# Stepwise mutation of a minibinder against an RNase III domain

The target is the RNase III domain of ribonuclease 3 from Oleidesulfovibrio alaskensis.

Target sequence: FEKLQDVLCYRFADVRLLETALTHSSYANERGTEIEHNERLEYLGDAVLELTVSEQLFTRFPEAREGQLTRMRARLVSKPSLAELARELKLDTYLLLGKGEESQGGRTRSSVLSDAFEAILGAIFLDGG

Starting minibinder sequence: MKKRRFSSAEIYKAFYSFFESLVRIALKESGDDDDDDDEKLLEALLQFLDRNFPRVVEIAERQ

Computed backbone of the complex, before any changes:
Amino acid sequence: FEKLQDVLCYRFADVRLLETALTHSSYANERGTEIEHNERLEYLGDAVLELTVSEQLFTRFPEAREGQLTRMRARLVSKPSLAELARELKLDTYLLLGKGEESQGGRTRSSVLSDAFEAILGAIFLDGG
Amino acid sequence: MKKRRFSSAEIYKAFYSFFESLVRIALKESGDDDDDDDEKLLEALLQFLDRNFPRVVEIAERQ
């Protein structure tokens, strides 16, 4: 995970959080319930992303009206945008997928990639706390 | 109380790297037919990130 942490510009104190963020539910389901997967981290990371983008837009554009801020935020954090960023970070190469999900193309699926990115943000938030 | 502020500072260091990338992606995704005002704000935001947070904006693939 050293390369990935360099790309993220963040060093985990608890690297298991990063590992969990990269663990798709299909991987955990095939190995039983002992392995945590990324769905709760995604839930948290969605909130972290929304908050941090909103704060930056609010701070940087004090003259912009709420409607413009909302529209810009929706564009910046759209699922397609998150998936493209995840591909640029090479997150697809780090994902843990179940065999069925892998064979169905899950490693390149936009929803899987965007969810993993949000999960990483949730993991950074928890680890950085 | 320090915990929350330190958490925000650390997330913001990683976040600025992601945020610049998201702005770049949004600018690439816009066609010539998107709102010009939004595009101008996105470009201004990208220039702001480059000028005010150069250490945080580095993405390894570009270096």

All structures and binding outcomes described here are computed predictions, not measurements.

## Step 1. L22V and E58R

In the starting binder, the current lead, L22 on helix 1 rests against target S81, L82 and L85, while E58 on helix 2 has no stable partner. Predicted affinity decreases, and both mutations are dropped. The variant has no reliable bound pose. Valine may be too short for this site, and it favors helices less than leucine does.

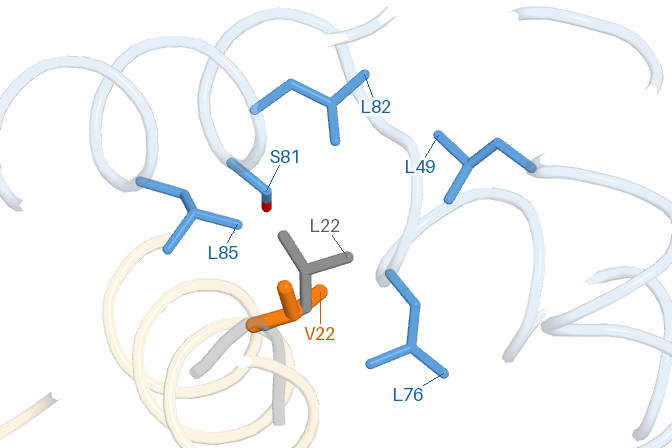
Binder L22V near target S81, L82 and L85, with the old side chain gray, the new one orange and target residues blue. Only one of the repeated predictions is pictured each time, with dashes for its possible hydrogen bonds; some don't hold up in repeat predictions, and the text doesn't count them.

## Step 2. F18L and S21L

On helix 1, binder F18 occupies a hydrophobic pocket of target L8, L85, L89, F117, L121 and I124, and S21 grazes target L85 and E88. Predicted affinity is essentially unchanged, so the current lead stays. L18 reaches only target L8, L89 and F117, while L21 lies against target L85 and E88. The added packing may offset the smaller pocket residue.

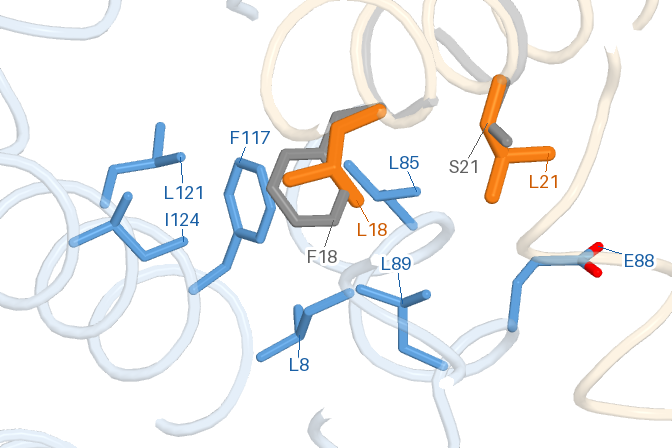
Binder F18L and S21L with target L8, L85, E88, L89 and F117.

## Step 3. Y16H and A26D

Binder Y16 hydrogen-bonds to target Q56, and A26, further along helix 1, has a backbone hydrogen bond with target R75. The variant is inferior by the score and is discarded. It cannot be placed with confidence, but aspartate may be poorly accommodated beside the nonpolar target L76, despite the nearby arginine.

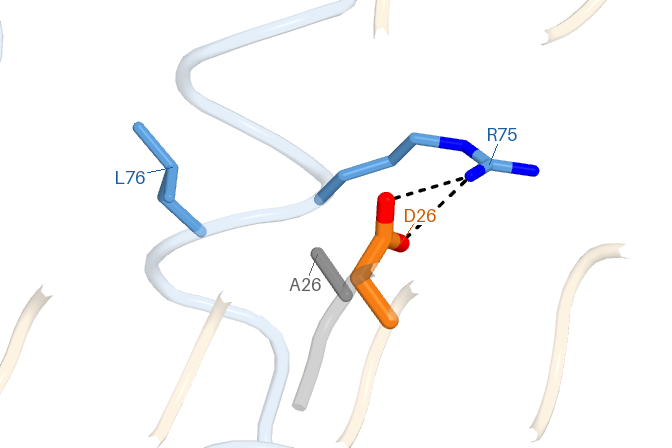
Binder A26D beside target R75 and L76.

## Step 4. F18N and A44M

Binder F18 fills the pocket around target F117, whereas A44 on helix 2 makes no lasting contact. Predicted affinity decreases, and neither mutation is kept. No dependable complex emerges. The likelier cause is asparagine, whose amide would give up water without finding hydrogen-bond partners among the pocket's side chains.

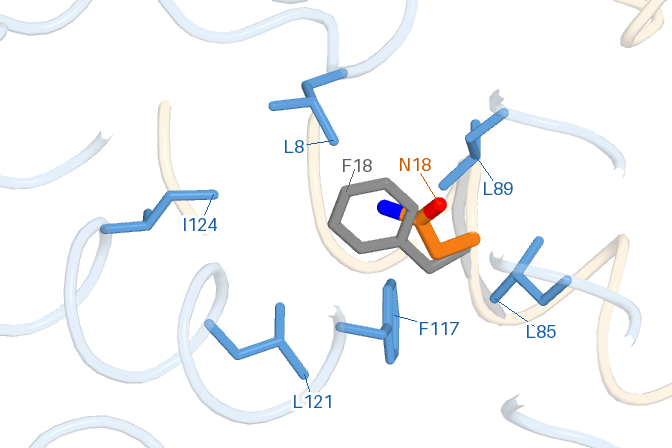
Binder F18N among target L8, L85, L89, F117, L121 and I124.

## Step 5. F18Y and F19I

These mutations replace the binder's pocket residue F18 and its neighbor F19, which lies against target V53 and Q56. By the score the pair is inferior, and the current lead stands. The binding mode is unresolved. Tyrosine could bury an unpaired hydroxyl, and branched isoleucine could fit poorly where a flat ring sat.

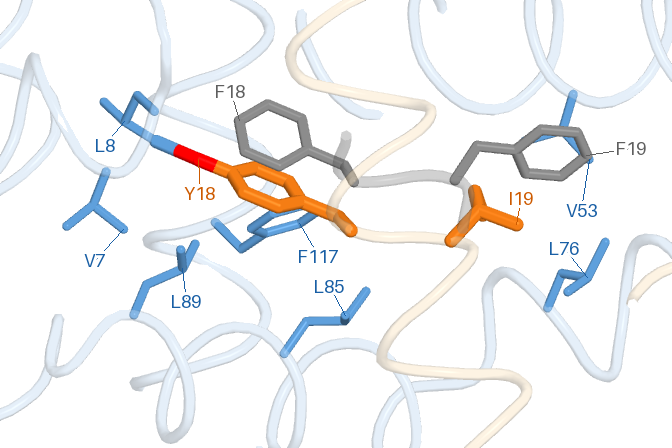
Binder F18Y and F19I with target L8, V53, L85 and F117.

## Step 6. D38N and A44E

On helix 2, binder D38 hydrogen-bonds to target Q68 and forms a salt bridge with target R71; A44 has no steady partner. Predicted affinity holds about level, and the mutations are not adopted. N38 keeps the hydrogen bond and meets target M72, while E44 brushes target R60 and F61. The salt bridge appears dispensable here, although new packing, including binder L42 against target R75, may compensate.

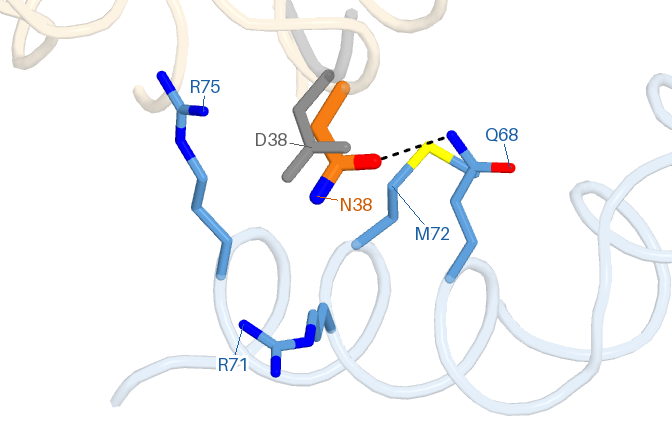
Binder D38N with target Q68, R71, M72 and R75.

## Step 7. F19V and L22F

Binder F19 contacts target V53 and Q56, and L22, one turn along, contacts target S81, L82 and L85. The result is a decrease in predicted affinity, leaving the current lead in place. The pose is uncertain. Valine might leave a gap while phenylalanine crowds a leucine-sized site, but their effects cannot be separated.

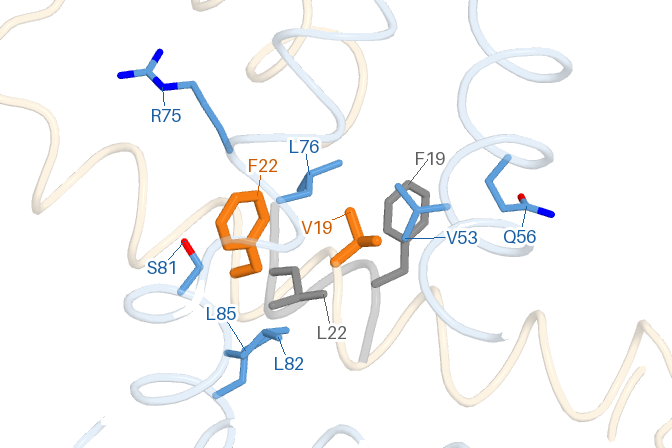
Binder F19V and L22F with target V53, Q56, S81, L82 and L85.

## Step 8. F15M and F18A

Binder F15 rests on target T52 and V53, one helical turn from the pocket residue F18. The double mutant is inferior by the score and is set aside. No trustworthy pose is obtained. Removing both rings probably strips away too much hydrophobic surface, with alanine leaving the pocket largely empty.

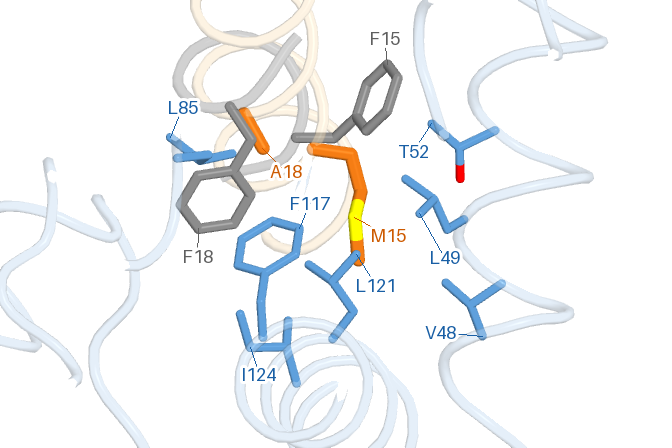
Binder F15M and F18A with target V48, T52, F117, L121 and I124.

## Step 9. Y16N and S30L

Binder Y16 packs against and hydrogen-bonds to target Q56, and loop residue S30 hydrogen-bonds to target R75. The variant is comparable by the score, so the current lead is retained. N16 only skims target Q56, and L30 lies along target R75. Neither hydrogen bond seems essential, though new contacts from binder R4 and F6 to target G129 and F125, respectively, may mask a cost.

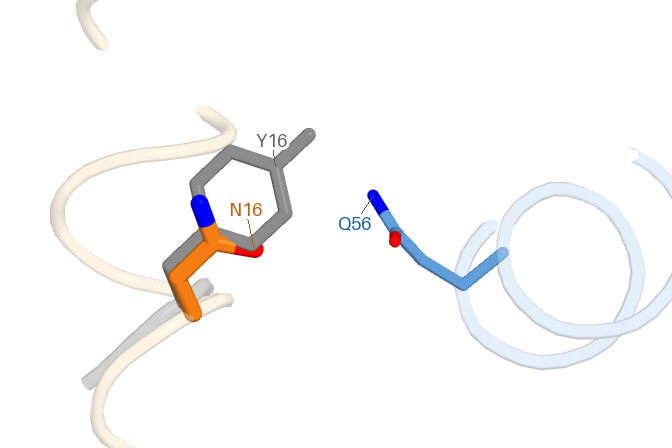
Binder Y16N next to target Q56.

## Step 10. L22W and I25S

Binder L22 and I25 together cover the target helix bearing S81, L82, E84 and L85. Predicted affinity decreases, and the pair is rejected. With no reliable pose, the explanation is tentative: tryptophan may be too bulky, and serine offers little of isoleucine's nonpolar surface.

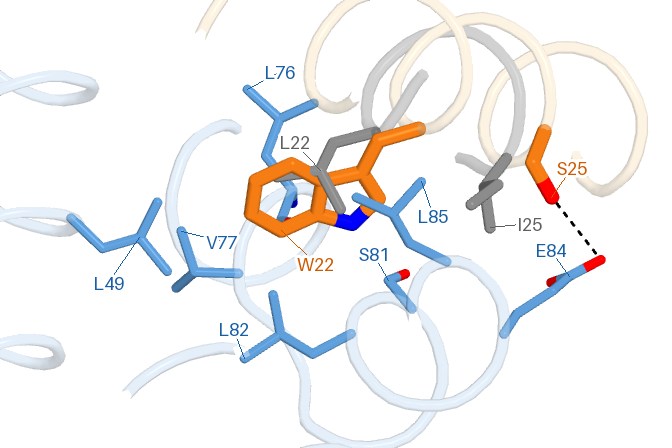
Binder L22W and I25S with target S81, L82, E84 and L85.

## Step 11. S21R and L27Q

Both positions are peripheral on helix 1, with binder S21 lightly touching target L85 and E88, and L27 just reaching target R75. Predicted affinity stays about the same, and neither mutation is carried forward. R21 packs against target L85 and forms a salt bridge with target E88, while Q27 has no stable partner. An exposed ion pair may add little, and binder F18 and L42 also lose some packing.

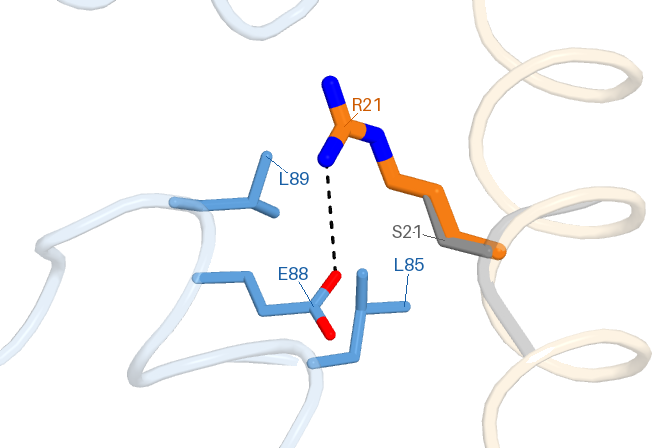
Binder S21R with target L85, E88 and L89.

## Step 12. A26W and A60L

Binder A26 sits close enough to target R75 for a backbone hydrogen bond, while A60 on helix 2 has no persistent contact. This variant is inferior by the score and is not kept. Its placement is unreliable. Together with step 3, the result suggests that position 26 prefers a small, uncharged side chain, although neither step changes it alone.

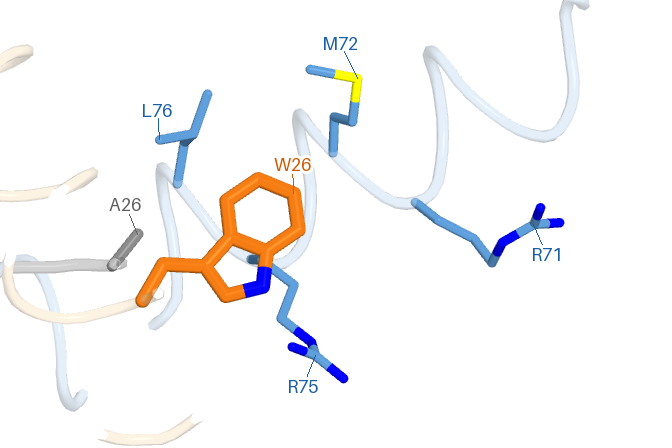
Binder A26W with target R71, M72, R75 and L76.

## Step 13. E10I and I25E

Early in helix 1, binder E10 grazes target Y10 and G128; I25 lies on target S81, E84 and L85. Predicted affinity decreases, and the current lead is unchanged. No convincing pose results. E25 could be repelled by target E84 and, like serine in step 10, would sacrifice hydrophobic packing, but E10I may also contribute.

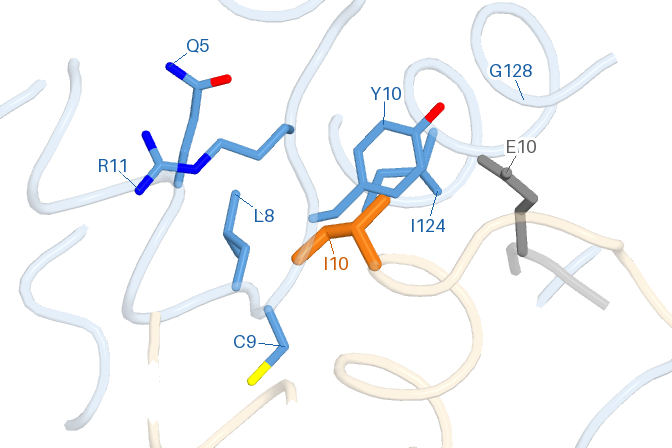
Binder E10I, superimposed on the current lead's pose, near target C9, Y10 and G128.

## Step 14. K2L and I11V

Binder K2, in the N-terminal loop, has no stable contact, and I11 on helix 1 packs against target V48 and I124. Predicted affinity increases greatly, and the variant becomes the current lead with both mutations.

L2 also lacks a steady partner, but V11 now meets target Y10, I124 and G128. Binder E10 and K13 gain packing against target Y10 and C9, respectively. Binder F15 trades target V53 for V48, and F18 loses target L89. The smaller valine plausibly lets helix 1 settle toward the target's C9–Y10 loop, though a contribution from K2L cannot be excluded.

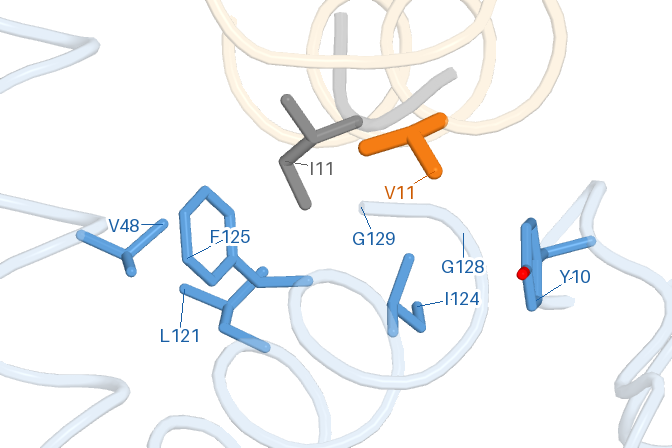
Binder I11V with target Y10, V48, I124 and G128.

## Step 15. E10K and E20Q

In the current lead, binder E10 rests on target Y10, while E20, also on helix 1, has no steady partner. The variant is superior by the score, and both mutations join the current lead. K10 only brushes target C9 and Y10, and Q20 remains unengaged. Binder S17 gains contact with target C9, while L41 loses target Q68. These contacts do not clearly explain the gain; reducing the binder's negative charge may suit a target rich in acidic residues.

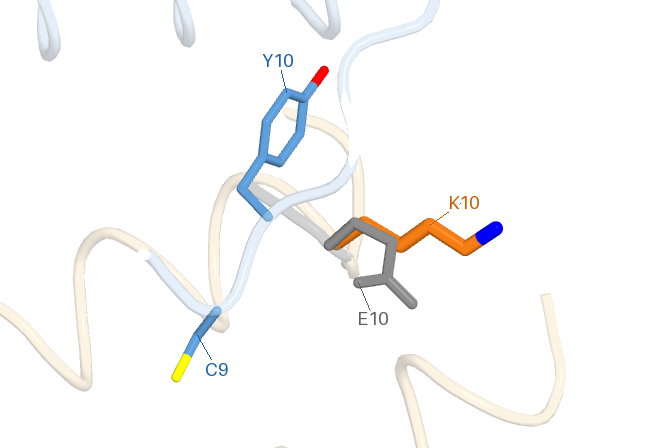
Binder E10K beside target C9 and Y10.

## Step 16. K10E and F48W

Binder K10, lightly touching target C9 and Y10, reverts to glutamate, and F48, which lies against target R60 from helix 2, becomes tryptophan. Predicted affinity decreases sharply, and both mutations are discarded. E10 again packs against target Y10, and W48 still meets target R60. However, binder F6, A14 and S17 lose their respective contacts with target L51, Y10 and C9. The restored negative charge, the larger ring or both may disturb the seating of helix 1.

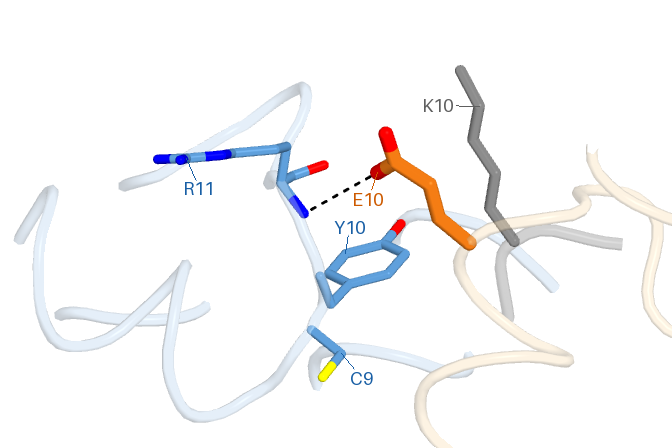
Binder K10E with target C9, Y10 and R11.

## Step 17. A14V and D38W

Binder A14 on helix 1 sits against target Y10, and D38 engages target Q68, R71 and M72. The variant is far inferior by the score, so the current lead remains. It has no well-defined pose. Since asparagine is tolerated at position 38 in step 6, bulk or a lost hydrogen bond is a likelier problem than lost charge. Valine could also crowd target Y10.

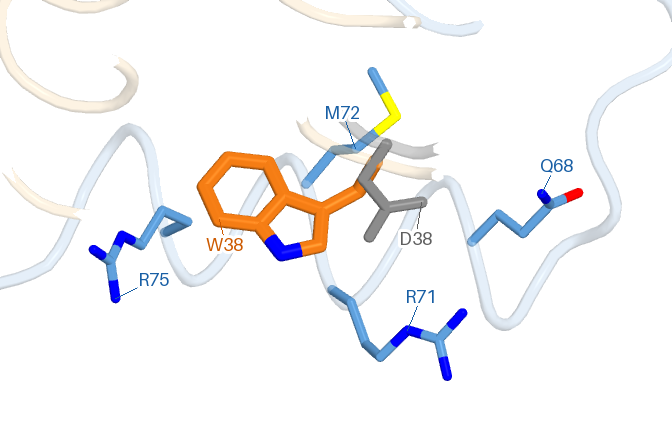
Binder D38W with target Q68, R71, M72 and R75.

## Step 18. F19M and R24Y

On helix 1, binder F19 contacts target V53 and Q56, and R24 forms a salt bridge with target E88. Predicted affinity decreases, and the pair is not retained. M19 keeps the same partners, whereas Y24 has no stable one. Binder K28 takes over the salt bridge, and S17 loses target C9. Flexible methionine may pack less well than the ring, or the replacement ion pair may be a poor substitute.

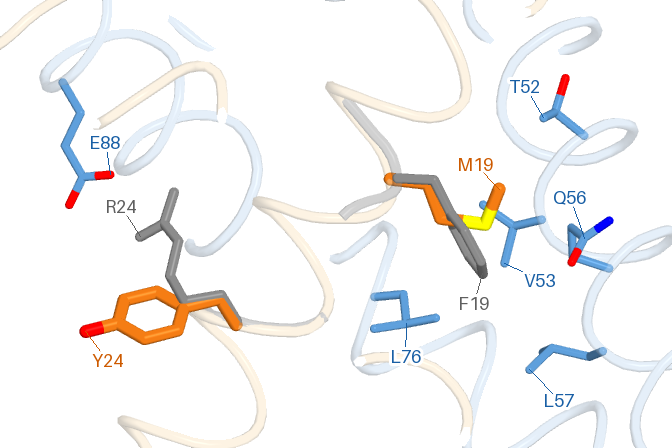
Binder F19M and R24Y with target V53, Q56 and E88.

## The resulting design and what the target favors

The best design overall comes from step 15. It carries K2L, E10K, I11V and E20Q, and its predicted affinity is far higher than that of the starting binder.

Final sequence: MLKRRFSSAKVYKAFYSFFQSLVRIALKESGDDDDDDDEKLLEALLQFLDRNFPRVVEIAERQ

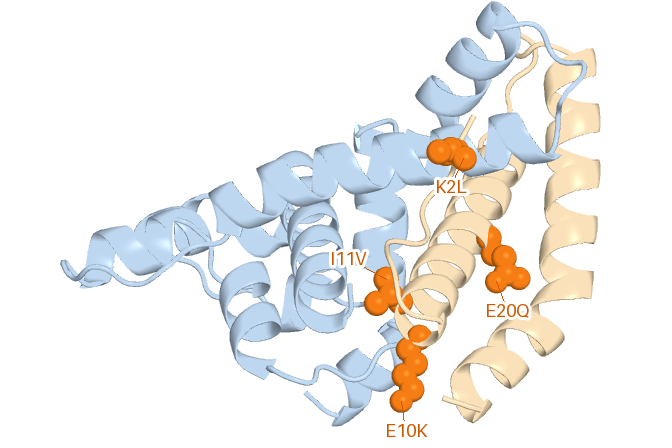
The whole final complex, with the target pale blue, the binder pale orange and side chains that differ from the start as orange spheres.

The predictions favor a helix with a closely fitted hydrophobic face. In the confidently modelled final complex, binder F15 covers target V48, T52, L121 and I124, F18 fills the pocket around target F117, and F19 meets target V53 and Q56. Binder L22 and I25 supply medium-sized aliphatic groups against target S81 and L85. Position 18 appears to need a sizeable nonpolar residue, with leucine tolerated alongside S21L. Every variant altering position 19, 22 or 25 is inferior by the score, although all mutations come in pairs, so individual preferences remain inferences.

Near the target's C9–Y10 loop, the predictions favor small binder residues (V11, A14 and S17), along with lysine at position 10 combined with neutral glutamine at position 20. On helix 2, binder L41, L42, L45 and F48 provide nonpolar cover for target R60, F61, M72 and L76. Acidic binder D35, D38 and E39 complement target R71 and R75, though a small neutral hydrogen-bonding residue also appears acceptable at position 38. Positions 16, 21 and 30 seem more permissive.

The predictions argue against polar or very small residues at position 18, a change of size at 22, polar residues at 25, bulk or negative charge at 26, and probably added bulk at 14 or 38.